Student: What chemical problem does this site on the bacterial large ribosomal subunit protein uL22 pose? Its sequence is MAEFKAHKHSVRMSPRKGRLVADLIRGKKVGEAVAILKNLETTCAEPILKTLNSAVANAHYQNEQNSELNVNLDALFVKSILIDGGTILKRMTPRAKGSGYKILKRTSHITIVVADCK

Tutor: A binder has to cover greasy helical side chains while accommodating the charged and polar groups beside them.

Student: We start from this nanobody, numbered sequentially along the chain: QVQLVESGGSLVQPGGSLRLSCAASGRTFKLEAMGWFRQAPGKEREFVAAIGWRSGTTNYADSAKGRFTLSRDNTKNTVYLQMNSLKPDDTAVYYCAAIYLRRTSGGTPFELYWGQGTQVTVSS

The two are predicted to dock like this:
Amino acid sequence: MAEFKAHKHSVRMSPRKGRLVADLIRGKKVGEAVAILKNLETTCAEPILKTLNSAVANAHYQNEQNSELNVNLDALFVKSILIDGGTILKRMTPRAKGSGYKILKRTSHITIVVADCK
Amino acid sequence: QVQLVESGGSLVQPGGSLRLSCAASGRTFKLEAMGWFRQAPGKEREFVAAIGWRSGTTNYADSAKGRFTLSRDNTKNTVYLQMNSLKPDDTAVYYCAAIYLRRTSGGTPFELYWGQGTQVTVSS
Repeated sequence: MAEFKAHKHSVRMSPRKGRLVADLIRGKKVGEAVAILKNLETTCAEPILKTLNSAVANAHYQNEQNSELNVNLDALFVKSILIDGGTILKRMTPRAKGSGYKILKRTSHITIVVADCK
Repeated sequence: QVQLVESGGSLVQPGGSLRLSCAASGRTFKLEAMGWFRQAPGKEREFVAAIGWRSGTTNYADSAKGRFTLSRDNTKNTVYLQMNSLKPDDTAVYYCAAIYLRRTSGGTPFELYWGQGTQVTVSS
């Protein structure tokens, strides 16, 4: 089983909301996962889709560079997807009357591994 | 408890047309998307077309573009796949798929449901 990975750091995405999407696509074939992600209306779908596409592009590239891998590109599936909590960005909102207040901007790290099925 | 009922699969000649329908029923929170996949004998199931339920945005596989049209009836939670210029390569079991948000005490996870499939055969 050949494996191919992609990672995105510090994505402006709530880890909890992102994990809902991750759970839906984990174990799905890449074609199904892409179709799912394109039709979800959550903002979390886009960064996950971009990361998945990167992992798939890595699989295509490595297969072209090494004919001995013999990757079944049509059988790629989402072997793992992990959404880790990243740095929380603290924003101070300016105001006319004095000090601002904090707004929390959550970030995530996305890791996707795709593999071929034998 | 979601049920997807496909209909419309048939035997048709090359160049012919066929209209598939899929009605979603059952108790759940919100329908997020519906669409169609197909699986030919000895092949992997592949995406055909889908529609985002709130936006109405459609997406098509390259093999379907220009020949298949997806439409919906929001009041019946039903999608229709109009298939024109059918080719023998379109022979497959066509599966309806739906994505729902499910309300639970711990959140609102997405869930994917499949129909049982309807056979489309394109042959002389």

Tutor: Its CDR3 meets the target's hydrophobic patch of Leu20, Val21, Leu24, Ile36 and Leu40. CDR1 and CDR2 face the target's Asn39 and Glu41, and the framework reaches its Lys29, Glu32 and Ala35. The structures are computed, so every binding effect here is a prediction, not a measurement.

Student: In the first trial, how do W53Y and F110E alter recognition of the target?

Tutor: Predicted recognition worsens greatly. The binder's Trp53 in CDR2 only grazes target Glu41, but its Phe110 in CDR3 covers target Leu20, Val21, Leu24, Leu40 and Thr42. The variant has no reliable pose. Burying a carboxylate against that patch is a likely cost, though the mutations are not separated.

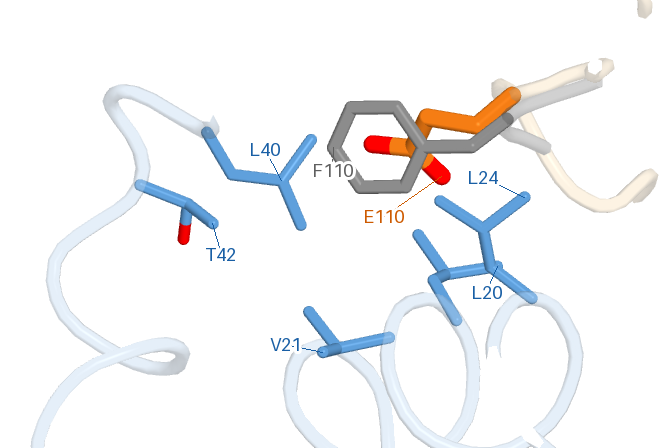
F110E (old side chain gray, new orange) is overlaid on the parent's pose near target Leu20, Val21, Leu24, Leu40 and Thr42 (blue). Only one of the repeated predictions is pictured each time, with dashes for its possible hydrogen bonds; the description keeps to bonds found in a majority of the models.

Student: Does the G52H, T108M variant bind more tightly than the parent?

Tutor: No, it is predicted to bind far less tightly. In the binder's CDR2, Gly52 skims target Asn39 and Glu41, whereas His52 packs against Glu41 and hydrogen-bonds to it. Binder position 108 in CDR3 brushes target Leu20 either way. Two backbone-mediated hydrogen bonds to Glu41, from binder Glu32 and Ser55, disappear, so the histidine may disturb its neighbours.

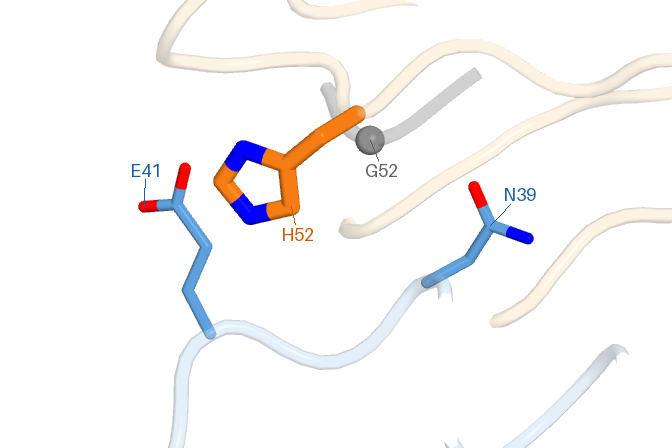
G52H is shown with target Asn39 and Glu41.

Student: Do I51Y and I99K raise, lower or preserve binding?

Tutor: They lower predicted binding sharply. The binder's Ile51 in CDR2 hardly meets target Asn39, while its Ile99 in CDR3 nestles against target Leu24, Ile36 and Leu40. No dependable pose emerges. Lysine would plausibly strand a charge among those hydrocarbons, although the tyrosine may contribute.

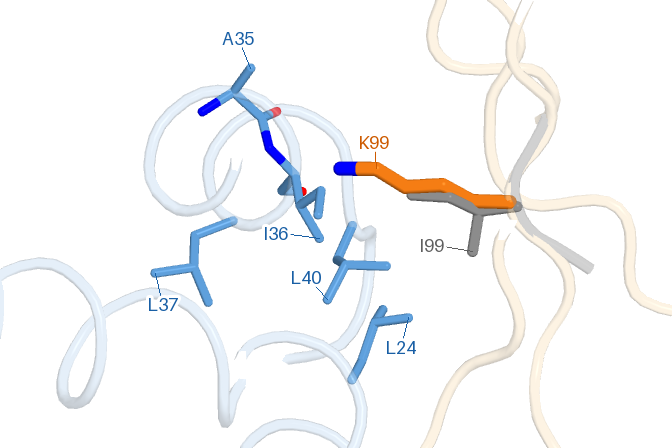
I99K is overlaid on the parent's pose near target Leu24, Ala35, Ile36, Leu37 and Leu40.

Student: Which binds more tightly, the A33L, F110I variant or the parent?

Tutor: The parent, by a wide predicted margin. The binder's Ala33 in CDR1 sits against target Asn39, where leucine may not fit. Isoleucine at binder position 110 stays hydrophobic but lacks the ring's broad face. With the variant's placement uncertain, both explanations are inferences.

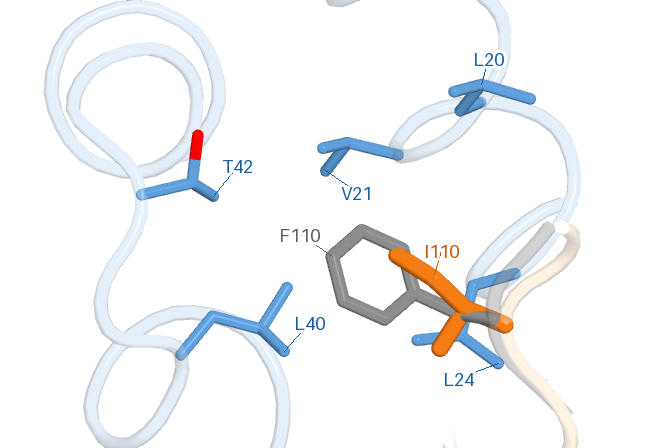
F110I is shown with target Leu20, Val21, Leu24, Leu40 and Thr42.

Student: How would E32I and A50S change engagement with the target?

Tutor: They weaken modelled engagement severely, leaving no trustworthy pose. The binder's Glu32 in CDR1 lies against target Leu40 and hydrogen-bonds to the backbone of target Glu41, which an isoleucine side chain cannot do. Binder Ala50 in CDR2 only skirts target Asn39. Either mutation could be responsible.

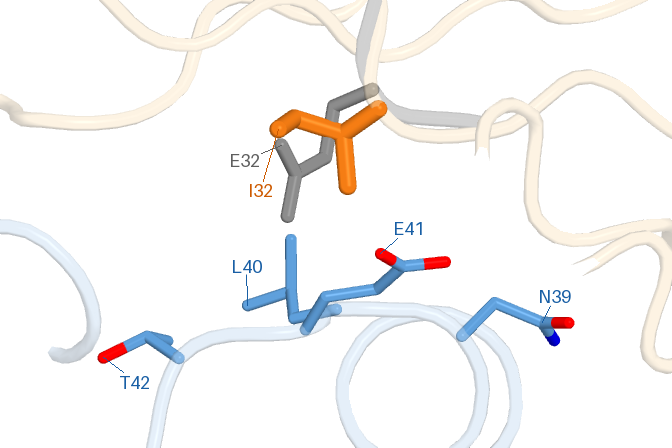
E32I is overlaid on the parent's pose near target Asn39, Leu40, Glu41 and Thr42.

Student: How does recognition change with A50S and E111H?

Tutor: Predicted recognition is much poorer, and the pose is unresolved. The binder's Ala50 has only marginal contact with target Asn39, as does its CDR3 residue Glu111 with target Leu24. These contacts do not explain the loss.

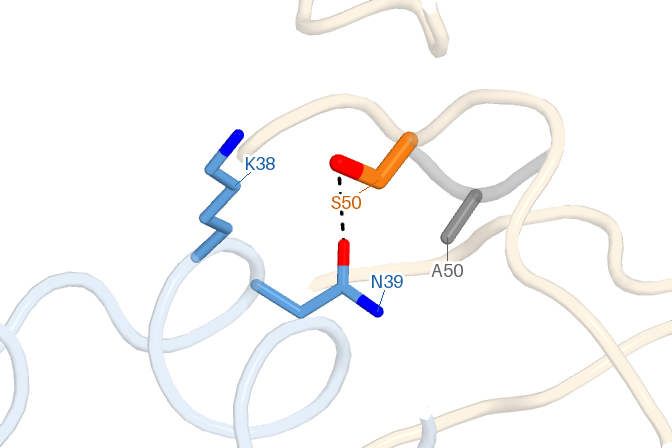
A50S is shown with target Lys38 and Asn39.

Student: Do T57I and F110L give tighter binding than the parent's?

Tutor: No, predicted binding is weaker. Binder position 57 in CDR2 grazes target Asn39 before and after. Binder Leu110 still meets target Val21, Leu24 and Leu40, but gives up phenylalanine's packing with Leu20 and Thr42. Binder Glu32 also loses its hydrogen bond to target Glu41. Thinner coverage of the patch is a plausible cause.

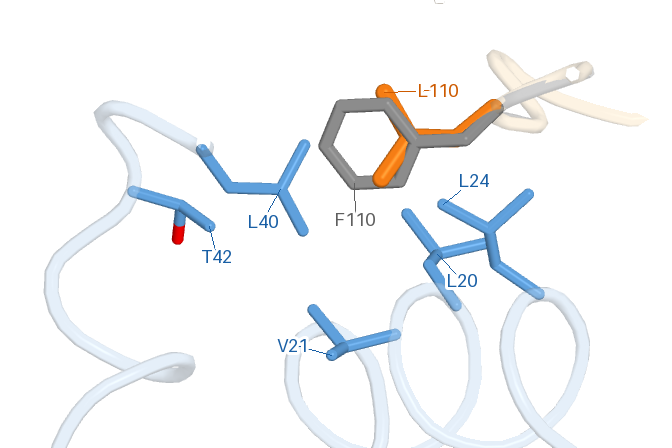
F110L is shown with target Leu20, Val21, Leu24, Leu40 and Thr42.

Student: Do R54Q and I99L raise binding, lower it or preserve it?

Tutor: They lower it steeply in the prediction, and no pose is convincing. The binder's Arg54 in CDR2 meets target Glu41 through packing, a backbone hydrogen bond and a salt bridge; neutral glutamine cannot keep the bridge. Leucine at binder position 99 shifts the branch point beside target Leu24, Ile36 and Leu40. Their effects cannot be separated.

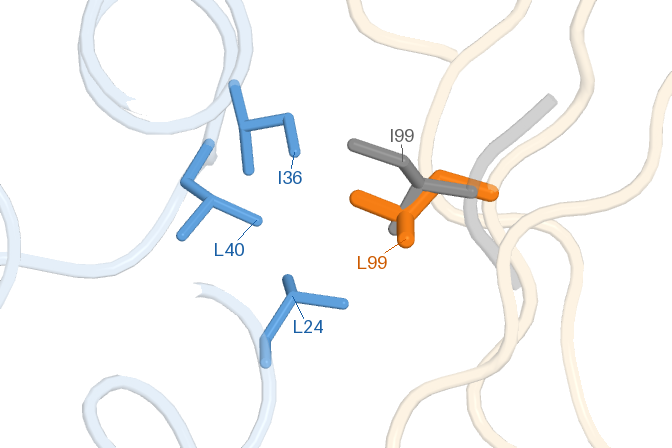
I99L is shown with target Leu24, Ile36 and Leu40.

Student: Between the S55E, E111D variant and the parent, which binds more tightly?

Tutor: The parent is predicted to, by far. The binder's Ser55 in CDR2 hydrogen-bonds to target Glu41 through both backbone and side chain. Glutamate would bring like charges together, which may explain why the variant finds no clear pose. E111D also shortens a binder side chain at the fringe of target Leu24.

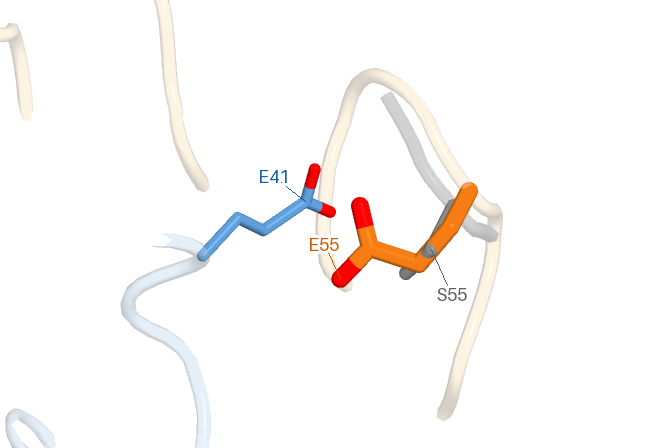
S55E is overlaid on the parent's pose near target Glu41.

Student: What would E32L and I99L do to engagement?

Tutor: Computed engagement weakens greatly, with no credible pose. Leucine removes binder Glu32's polar group beside target Glu41 and reshapes binder Ile99's fit against target Leu24, Ile36 and Leu40. Both I99L variants fare badly, hinting that shape matters there, but each carries another mutation.

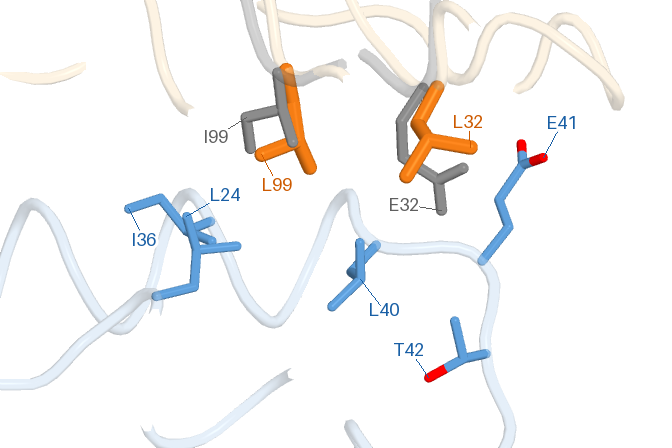
I99L and E32L are shown with target Leu24, Ile36, Leu40, Glu41 and Thr42.

Student: How do G52Q and R54S alter recognition?

Tutor: Predicted recognition improves, and this variant becomes the parent. Where glycine offered little, binder Gln52 packs against target Asn39 and Glu41 and hydrogen-bonds to the backbone of target Lys38. Binder Ser54 keeps the backbone hydrogen bond to Glu41, trading arginine's packing and salt bridge for another hydrogen bond. Binder Glu32's bond to Glu41 goes too, so neither it nor that bridge appears essential. The gain belongs to the pair.

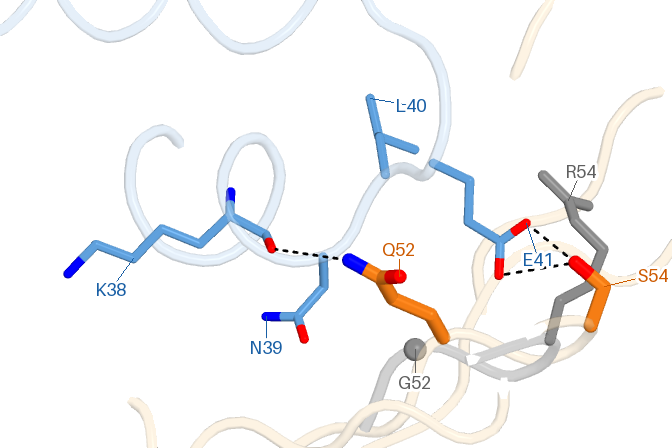
G52Q and R54S are shown with target Lys38, Asn39, Leu40 and Glu41.

Student: Does adding A33P and S54F tighten binding over this new parent?

Tutor: No, predicted binding is far weaker, with no settled pose. Proline constrains the binder's backbone where Ala33 rests on target Asn39. Phenylalanine replaces binder Ser54's hydroxyl with a bulky ring that cannot hydrogen-bond to target Glu41. Either could upset this polar edge.

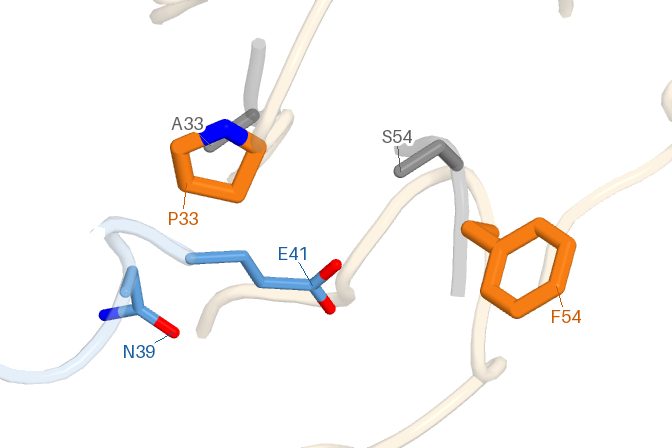
A33P and S54F are shown with target Asn39 and Glu41.

Student: Is binding raised, lowered or preserved by A50D and F110W?

Tutor: Modelled binding is lowered heavily, and the placement is unreliable. Binder Ala50 now packs against target Asn39, so aspartate may bury a charge. Tryptophan may be too large where binder Phe110 fits against target Leu20, Val21, Leu24 and Leu40.

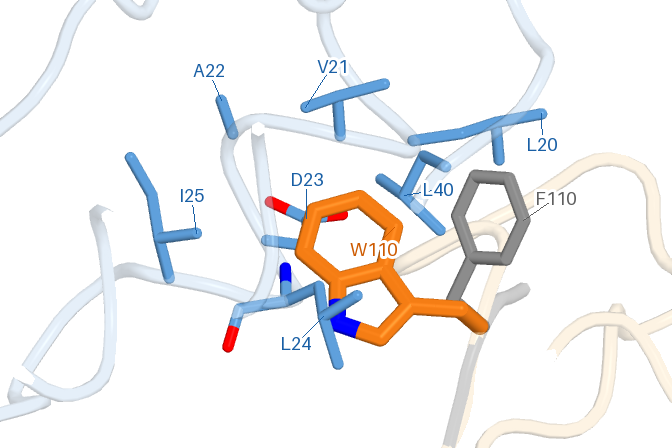
F110W is overlaid on the parent's pose near target Leu20, Val21, Ala22, Asp23, Leu24, Ile25 and Leu40.

Student: Which is the tighter binder, the T108M, F110H variant or the parent?

Tutor: The predictions strongly favor the parent and cannot place the variant with confidence. Binder Thr108 only brushes target Leu20. Histidine keeps a ring at binder position 110, but a smaller, polar one that probably suits the leucines poorly. T108M appears in an earlier large loss too, so it may share the blame.

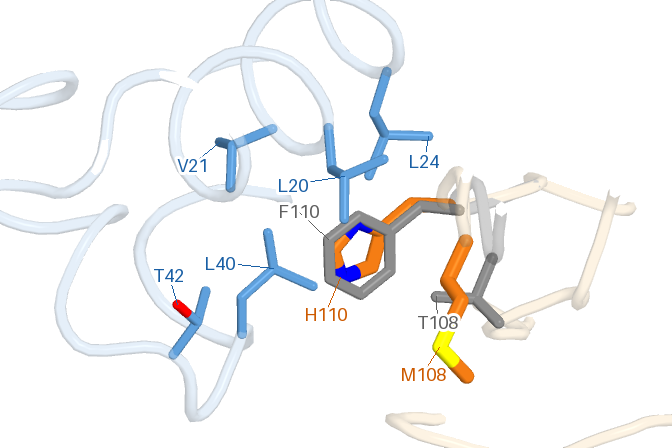
F110H and T108M are overlaid on the parent's pose near target Leu20, Val21, Leu24, Leu40 and Thr42.

Student: How would Q52K and P109K change engagement?

Tutor: They strengthen predicted engagement, and both are carried forward. Binder Lys52 loses glutamine's hydrogen bond to target Lys38 but still packs against target Asn39 and Glu41, and binder Ser54 gains packing with Glu41. Binder position 109 in CDR3 skims target Leu20 as either proline or lysine. Positive charge near Glu41 might help, though no salt bridge appears there and neither mutation is isolated.

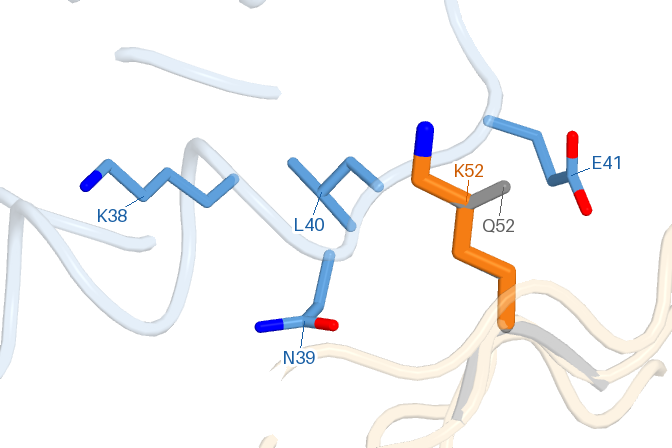
Q52K is shown with target Lys38, Asn39, Leu40 and Glu41.

Student: Which design is best overall?

Tutor: That one, carrying G52K, R54S and P109K relative to the start. It has a confidently modelled interface and far better predicted binding than the starting nanobody: QVQLVESGGSLVQPGGSLRLSCAASGRTFKLEAMGWFRQAPGKEREFVAAIKWSSGTTNYADSAKGRFTLSRDNTKNTVYLQMNSLKPDDTAVYYCAAIYLRRTSGGTKFELYWGQGTQVTVSS

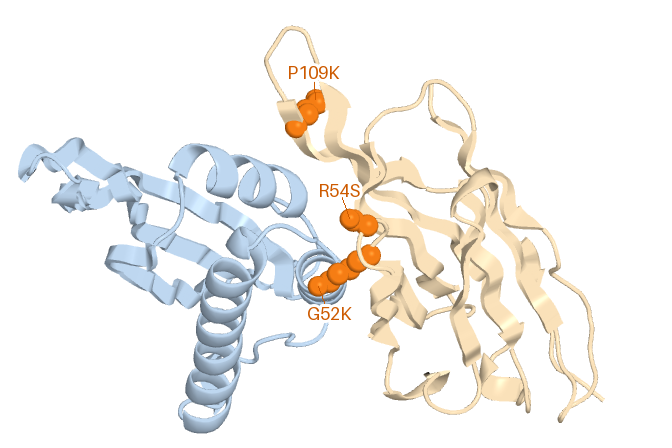
The final complex shows the target in pale blue, the binder in pale orange and the side chains that differ from the start as orange spheres.

Student: So what does this target want from a binder?

Tutor: The predictions favor binder Phe110 and Ile99 over the hydrophobic patch. Every replacement tried there fares worse, whether charged, polar or differently shaped, though always alongside a second mutation.

Around target Asn39 and Glu41, they favor a flexible, polar-tipped lysine or glutamine at binder position 52, paired with serine at 54. Binder Ser55 and Asn59 supply hydrogen bonds, while small Ala33 and Ala50 sit against Asn39. In the framework, Phe37, Phe47 and Trp114 cover target Glu32 and Ala35, and Glu44 forms a salt bridge with target Lys29, though none of these is varied.

The predictions argue against putting charge into the patch, placing an acid beside target Glu41, crowding the two alanines or making binder Glu32 hydrophobic.